# Designing a minibinder for Rpo4

How can one small protein satisfy both an exposed strand, whose backbone needs hydrogen-bond partners, and helices where greasy side chains lie among charged ones? That is the problem posed by DNA-directed RNA polymerase subunit Rpo4 from a Micrarchaeota archaeon. Every structure and binding effect described here is computed rather than measured.

Target sequence: MQAISEKPVTLAEVTELLKKRQKEQRDGAPLSYEQQNTLDYAEKFAHVSVKDAAALRKKLEALGVLNEKQIVKLIDVLPSKEEDAKTILFQGGFSVEAEQLKQVVVLCKEYR

Starting binder: SSEEIDRLITKLLITFSDLFVRRYKNGDGGDDGEKLEVVPESPEALPAFQLALALEEMRRRERRRQ

In silico complex, binder last:
Amino acid sequence: MQAISEKPVTLAEVTELLKKRQKEQRDGAPLSYEQQNTLDYAEKFAHVSVKDAAALRKKLEALGVLNEKQIVKLIDVLPSKEEDAKTILFQGGFSVEAEQLKQVVVLCKEYR
Amino acid sequence: SSEEIDRLITKLLITFSDLFVRRYKNGDGGDDGEKLEVVPESPEALPAFQLALALEEMRRRERRRQ
């Protein structure tokens, strides 16, 4: 078995994917311990629906300064404080201007 | 306190929430020839998920007492 791609996913998407798999596997094997733990986590901490996550993703992409991993993390956390948003963005290895940081927080607050 | 618990949860989410969908080819090129797997970025994620869930339960209990 050969991995052909890997991409970051939001907690909302993980919840949908694992629940769908769980339903399709009624008489098959249940989710593994690790998959069930991941589902429990994603369900508890997903702040937005898949629909709202997709809407926020488009708005964050439109800023033109964020990578996909940063965008997914922002959607999952929905930072209300600039300090938290700054920490998330710094994980991508660069800083943004103060105005862009404020725009990120404003967009995330719309979905809180 | 509830605020301290909330800060800890936020830090855990910032540090460890990275999840990926990994796509595999089955090699046969069959009719459903791709498999999807949800994977964390690091092995520390699973203990961190468990800690985040425990902290949220503590926060829930604190809110009930108030």

The binder has two helices with two strands between them. Each trial modifies the baseline, meaning the best design so far. Mutated residues always belong to the binder, and the partners they touch belong to the target.

## The second strand and the flanking helices

What happens with Arg7Lys and Val38Asn together? Arg7, in the first helix, forms a salt bridge with target Asp84 but lies near Lys81. Val38, in the second strand, rests against Val14 and Leu18.

Prediction: Binding is expected to diminish sharply, and no reliable bound arrangement emerges. A polar amide may suit that greasy patch poorly, though the two mutations are not tested separately.

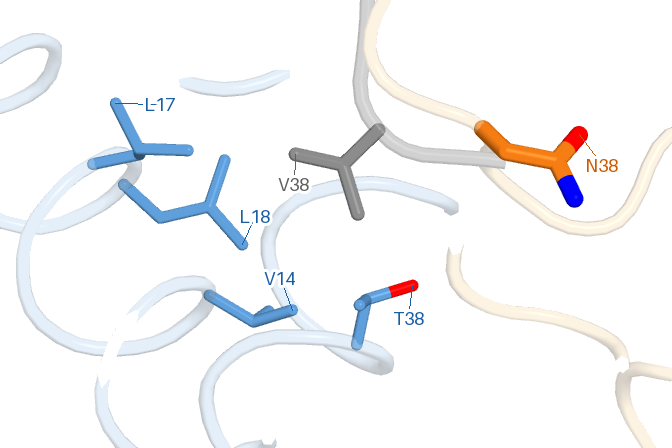
Val38Asn beside target Val14, Leu17, Leu18 and Thr38, with the old side chain gray, the new one orange and target residues blue. Throughout, dashed lines are the polar contacts of just the one model drawn; the text goes by what most predictions agree on, which may be fewer bonds.

How do Thr15Arg and Leu36Trp fare? Thr15, in the first helix, only grazes target Lys73 and Gln91, while Leu36, in the second strand, just reaches Arg21.

Prediction: Predicted affinity is much lower. The binder cannot be placed with confidence, and the slight original contacts do not explain why.

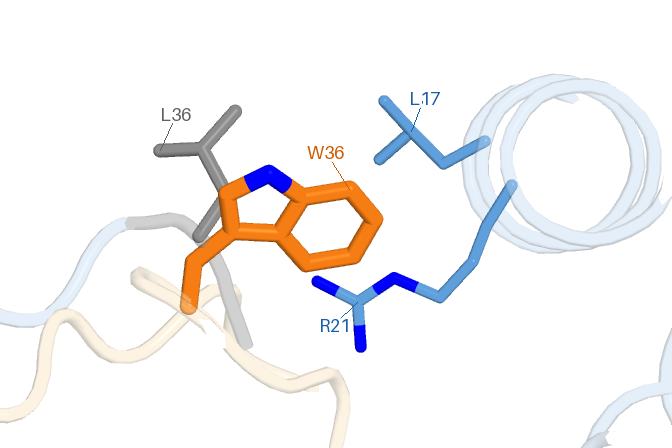
Leu36Trp with target Leu17 and Arg21.

What follows from Ser17Arg and Arg60Glu? Loop residue Ser17 touches target Tyr41 and hydrogen-bonds to Lys73. Arg60, in the second helix, sits near the similarly charged Lys44.

Prediction: The pair is predicted to diminish binding greatly. Glu60 gains a salt bridge with Lys44, but Arg17 merely brushes Lys73, and binder Leu46 leaves Glu34. A long, charged side chain at position 17 may cost more than the new bridge returns.

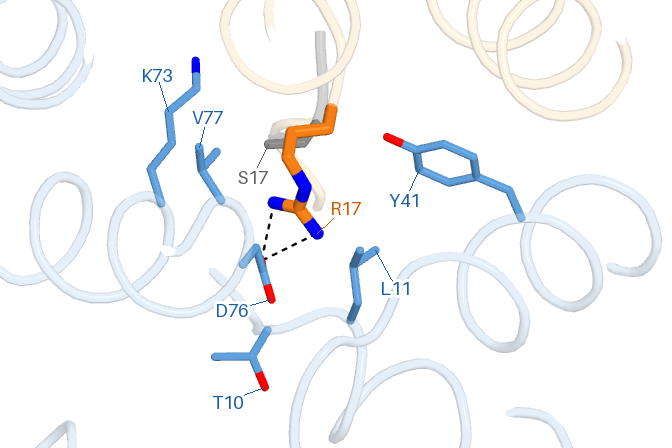
Ser17Arg among target Tyr41, Lys73, Asp76 and Val77.

What if Phe16Leu and Phe49Ile replace a ring in each helix? Phe16 hardly contacts target Lys73, whereas Phe49 lies against Thr38 and Tyr41.

Prediction: Computed affinity is lower. Leu16 meets Tyr41, Ile49 meets Asn37 and Tyr41, and the binder shifts, its Ile14 losing a hydrogen bond to Gln91. The rearrangement may matter more than either new contact.

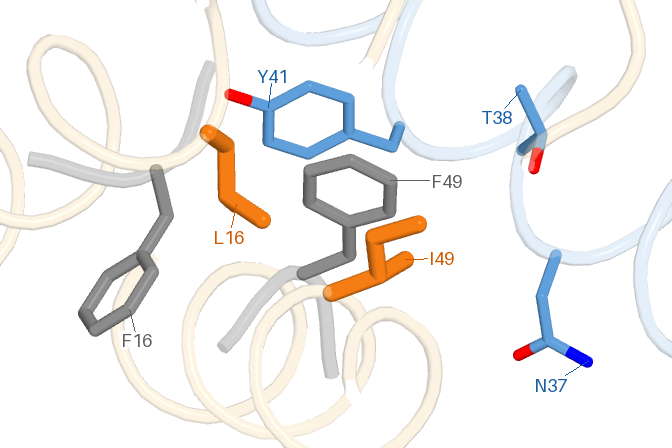
Phe49Ile and Phe16Leu near target Asn37, Thr38 and Tyr41.

## The first strand and its neighboring loops

What is the effect of Arg7Lys, Thr15Phe, Lys25Gly and Ala52Leu? Arg7 pairs with target Asp84, and Thr15 skims Lys73 and Gln91. Loop residue Lys25 bonds to the backbone of Gln2 and touches Ile4, while Ala52, in the second helix, sits against Tyr41 and Phe45.

Prediction: Modelled affinity falls steeply, with no dependable complex to inspect. Crowding at position 52 is one possible cause among several.

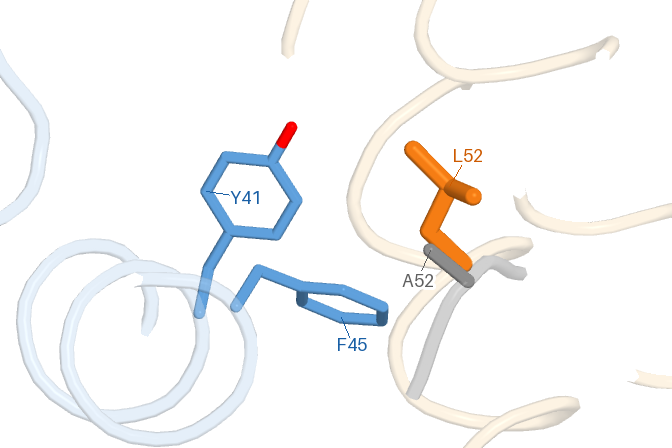
Ala52Leu beside target Tyr41 and Phe45.

How does the first strand respond to Arg23Phe and Tyr24Val? Arg23 makes backbone hydrogen bonds with target Ile4 and Ser5, and Tyr24 covers Met1, Gln2 and Ala3.

Prediction: These mutations are predicted to diminish binding. Phe23 keeps only the Ser5 bond and Val24 touches only Gln2, suggesting a looser hold on this end of the target. The starting design is still the baseline.

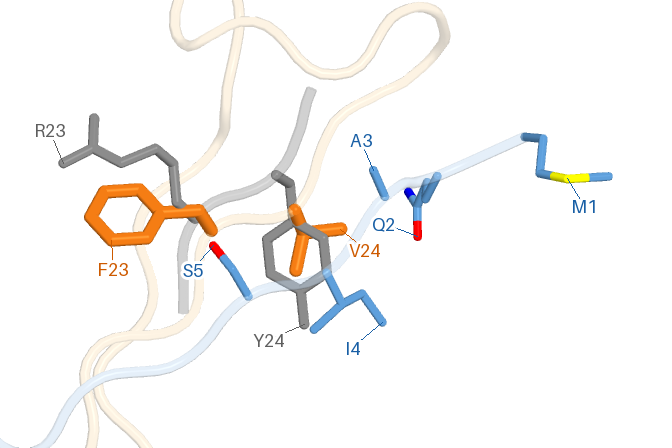
Arg23Phe and Tyr24Val along target Met1 through Ser5.

What do the loop mutations Asp18Pro and Lys25Ala do? Asp18 forms a salt bridge with target Lys73, and Lys25 contacts Ile4 and the Gln2 backbone.

Prediction: Predicted affinity is higher, and both mutations enter the baseline. Pro18 nestles against Pro8, Lys69, Val72 and Lys73, Ala25 keeps the Gln2 bond, and binder Ser17 gains a hydrogen bond to Asp76. Lysines have long hydrocarbon stems, so a compact ring that also stiffens the loop may suit this spot better than a charge.

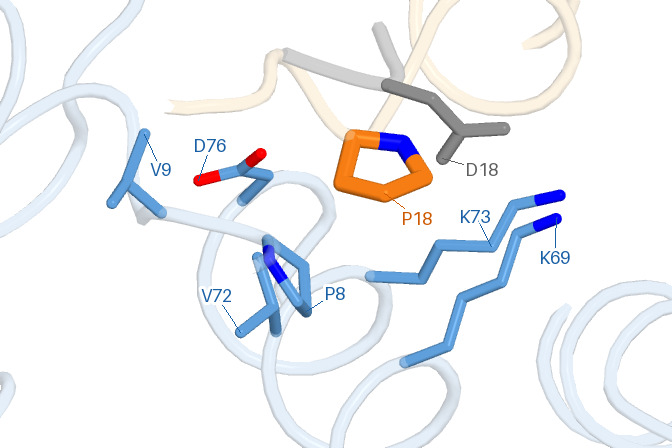
Asp18Pro among target Pro8, Lys69, Val72, Lys73 and Asp76.

What comes of Leu13Ile, Arg23Glu, Asp28Leu and Leu36Trp? Leu13, in the first helix, touches target Tyr41 and Phe45, and Arg23 pairs with Ile4 and Ser5. Loop residue Asp28 has no lasting partner, and Leu36 has a backbone hydrogen bond to Arg21.

Prediction: The set is predicted to boost binding, and all four are carried forward. Trp36 keeps its bond and spreads over Leu17, Leu18 and Arg21, while binder Glu34 gains a salt bridge with Arg21. Glu23 adds a hydrogen bond to Ser5, Ile13 meets Phe45 and Asp76, and Leu28 grazes Met1. The broad indole plausibly buries more nonpolar surface, but Leu36Trp fares badly alongside Thr15Arg in the starting design, so any benefit seems to depend on context.

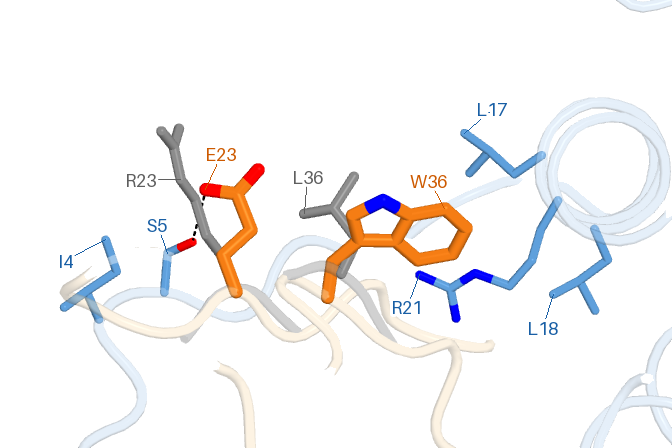
Arg23Glu and Leu36Trp with target Ile4, Ser5, Leu17, Leu18 and Arg21.

## The second helix and the strand pairing

Where do Ser17Gly, Glu34Gly, Leu46Ile and Leu53Glu lead? In the loops, Ser17 bonds to target Asp76, and Glu34 to Arg21 and Gln25. In the second helix, Leu46 contacts the target's Glu34 and Asn37, and Leu53 lies across Asp40, Tyr41, Lys44 and Phe45.

Prediction: Computed affinity is about the same, so the baseline stands. Gly17 makes a backbone hydrogen bond to Lys73, Gly34 scarcely reaches Arg21, and Ile46 loses steady contact. Glu53 still leans on Tyr41 and Lys44, perhaps because its stem partly substitutes for leucine.

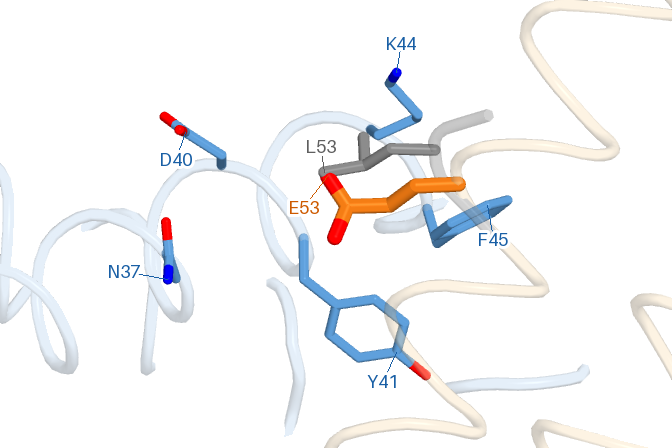
Leu53Glu near target Asp40, Tyr41, Lys44 and Phe45.

What about Phe20Ser, Glu23Pro, Leu46Phe and Phe49Ile? In the first strand, Phe20 covers target Glu6, Lys7 and Pro8, and Glu23 pairs with Ile4 and Ser5. Leu46 contacts target Glu34 and Asn37, and Phe49 contacts Thr38 and Tyr41.

Prediction: A large loss of affinity is predicted. Pro23 touches Ile4 but loses the backbone pairing, and Ser20 makes only glancing contacts. Phe46 stays on target Glu34, and Ile49 meets Asn37 and Tyr41. Proline is a likely culprit, since it lacks the amide hydrogen that strand pairing uses.

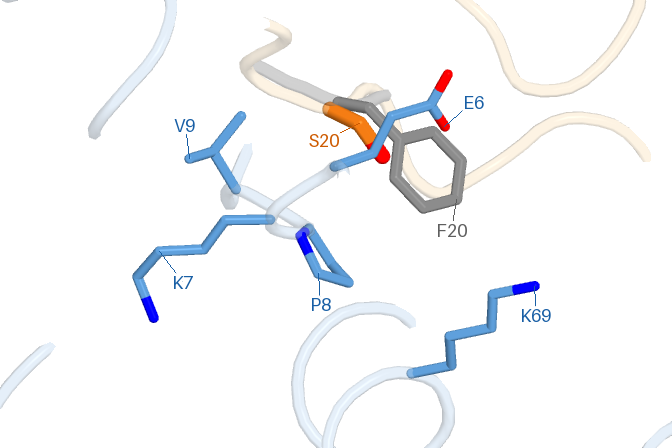
Phe20Ser beside target Glu6, Lys7, Pro8 and Val9.

How does Phe20Ser fare with Lys35Pro instead? Phe20 lies over target Glu6 through Pro8, and loop residue Lys35 has no persistent contact.

Prediction: Expected binding hardly changes, and neither mutation is kept. Ser20 only skims the target strand and Pro35 remains unengaged, so the ring at position 20 appears dispensable.

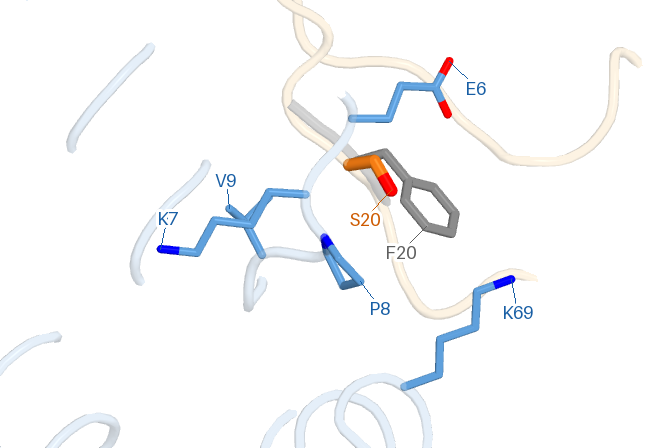
Phe20Ser with target Glu6 through Val9 and Lys69.

What results from Thr15Arg with Phe49Ile? Thr15 now has no regular partner, and Phe49 rests on target Thr38 and Tyr41.

Prediction: Predicted affinity holds roughly level, leaving the baseline in place. Arg15 brushes Lys73, and Ile49 contacts Asn37 and Tyr41. A smaller hydrophobic residue apparently suffices at position 49 here, so the earlier losses involving Phe49Ile may stem from its companions or background.

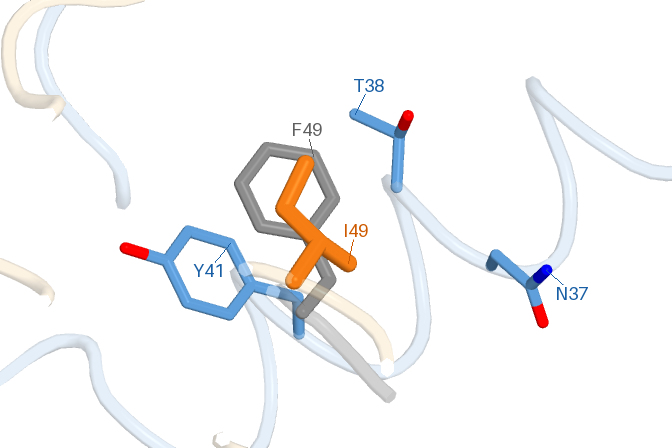
Phe49Ile against target Asn37, Thr38 and Tyr41.

## The loops and the helical faces

What changes with Pro18Tyr, Ala25Val, Glu34Gln and Leu53Ser? Pro18 sits among target Pro8, Lys69, Val72 and Lys73, and Ala25 bonds to Gln2. Binder Glu34 engages Arg21 and Gln25, and Leu53 spans the patch around Tyr41 and Phe45.

Prediction: The combination is predicted to diminish binding severely. Tyr18 leaves Pro8 and Val72 and bonds to the backbone of Gln91 and Gly92, while Ser53 retains only Lys44. Val25 adds contact with Ile4, and Gln34 touches Arg21 without a salt bridge. Lost nonpolar contact at positions 18 and 53 is a reasonable explanation.

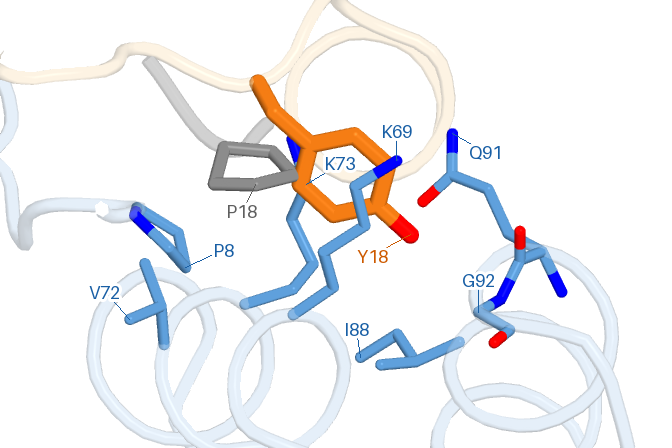
Pro18Tyr among target Pro8, Lys69, Val72, Lys73, Gln91 and Gly92.

How do Phe20Tyr, Leu28Val, Val39Ile and Leu46Phe compare with the baseline? Phe20 covers target Glu6 through Pro8, Leu28 grazes Met1, second-strand Val39 grazes Glu6, and Leu46 contacts target Glu34 and Asn37.

Prediction: Modelled affinity is essentially unchanged, and none is adopted. Tyr20 retains Lys7 and Pro8, Val28 settles on Met1, and Ile39 and Phe46 preserve the old contacts. Tolerance of Leu46Phe, like that of Phe20Ser and Phe49Ile, strengthens the suspicion against Glu23Pro.

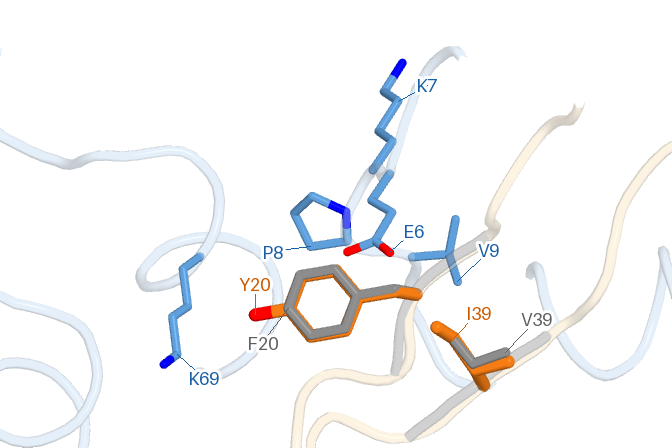
Phe20Tyr and Val39Ile near target Glu6, Lys7 and Pro8.

What happens with Leu19Ile, Arg22Ala, Phe49Asp and Glu56Arg? Loop residue Leu19 bonds to the backbone of target Val9 and touches Val14, and first-strand Arg22 forms a salt bridge with Glu6. In the second helix, Phe49 contacts Thr38 and Tyr41, and Glu56 contacts Lys44 and Phe45.

Prediction: Predicted affinity is far lower, and no trustworthy placement is found. Possible causes include the deleted salt bridge, a carboxylate facing Tyr41 and a positive charge beside Lys44.

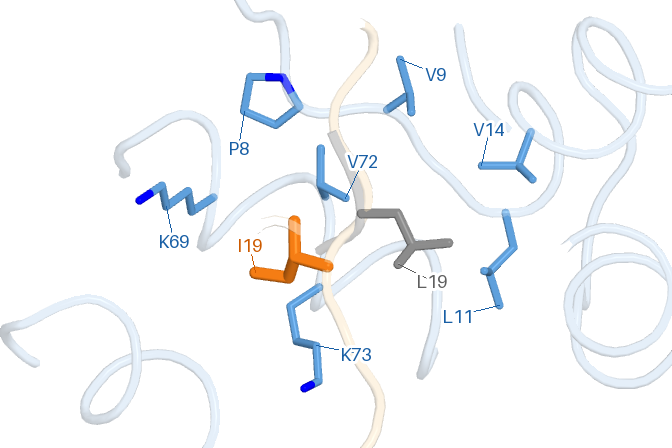
Leu19Ile near target Pro8, Val9, Leu11 and Val14.

What do two tyrosines, Thr10Tyr and Glu34Tyr, bring? Thr10, in the first helix, just reaches target Val77, while binder Glu34 engages Arg21 and Gln25.

Prediction: Little change in binding is predicted, and the baseline stays. Tyr10 lies against Val77 and hydrogen-bonds to Asp84. Tyr34 keeps both partners but gives up the salt bridge. The gains and losses may cancel, or each may matter little.

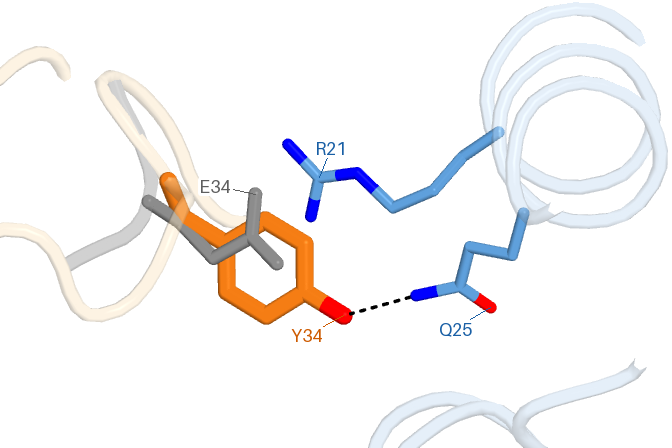
Glu34Tyr with target Arg21 and Gln25.

How does the design respond to Leu12His, Ser17Glu, Glu34Gln and Leu53Pro? Leu12, in the first helix, brushes target Tyr41, and Ser17 bonds to Asp76. Binder Glu34 pairs with Arg21, and Leu53 covers Asp40, Tyr41, Lys44 and Phe45.

Prediction: Computed affinity drops a long way. His12 remains marginal and Gln34 hydrogen-bonds to Arg21 and Gln35, but Glu17 loses Asp76 and Pro53 has no steady partner. Proline probably disturbs the helix, and target Asp76 may repel the new glutamate.

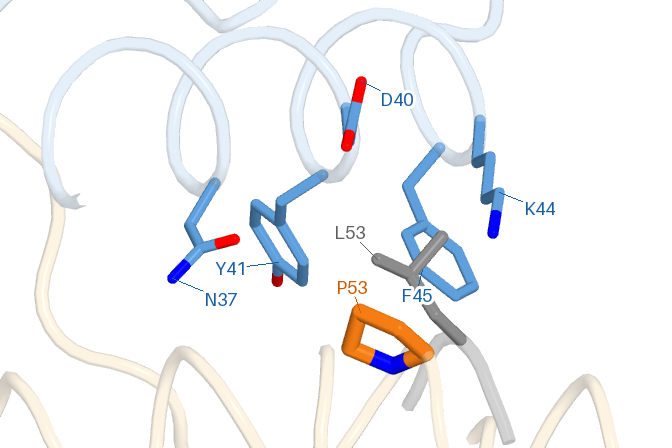
Leu53Pro beside target Asp40, Tyr41, Lys44 and Phe45.

## The whole interface

The best design carries Leu13Ile, Asp18Pro, Arg23Glu, Lys25Ala, Asp28Leu and Leu36Trp, and its predicted affinity is much higher than that of the start.

Final binder: SSEEIDRLITKLIITFSPLFVREYANGLGGDDGEKWEVVPESPEALPAFQLALALEEMRRRERRRQ

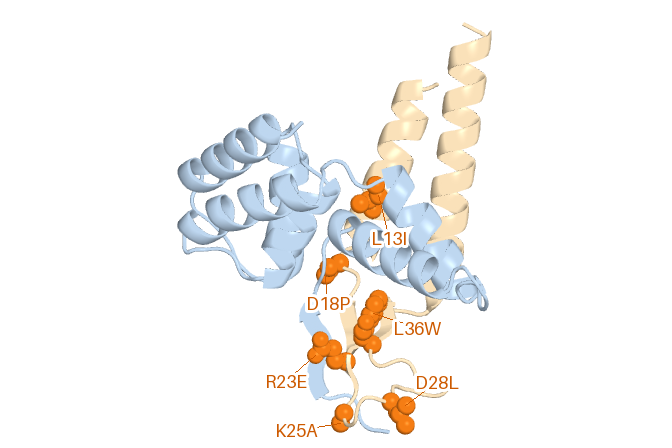
The final complex, with the target pale blue, the binder pale orange and side chains that differ from the start as orange spheres.

The predictions favor a binder whose backbone at positions 19, 21, 23 and 25 pairs with the target from Gln2 to Val9. Around that pairing they favor a small residue at 17, proline at 18, and tryptophan at 36 with valine at 38 over target Val14, Leu17 and Leu18. Target Tyr41 and Phe45 are best covered by nonpolar side chains, here binder Ile9, Ile13, Phe49, Ala52 and Leu53. Binder positions 20, 34 and 46 are more forgiving.

Because the mutations come in groups, single-residue lessons remain inferences. With that caution, the predictions argue against proline at binder position 23 or 53, long charged residues at 17, tyrosine at 18, and short polar side chains at 38, 49 or 53.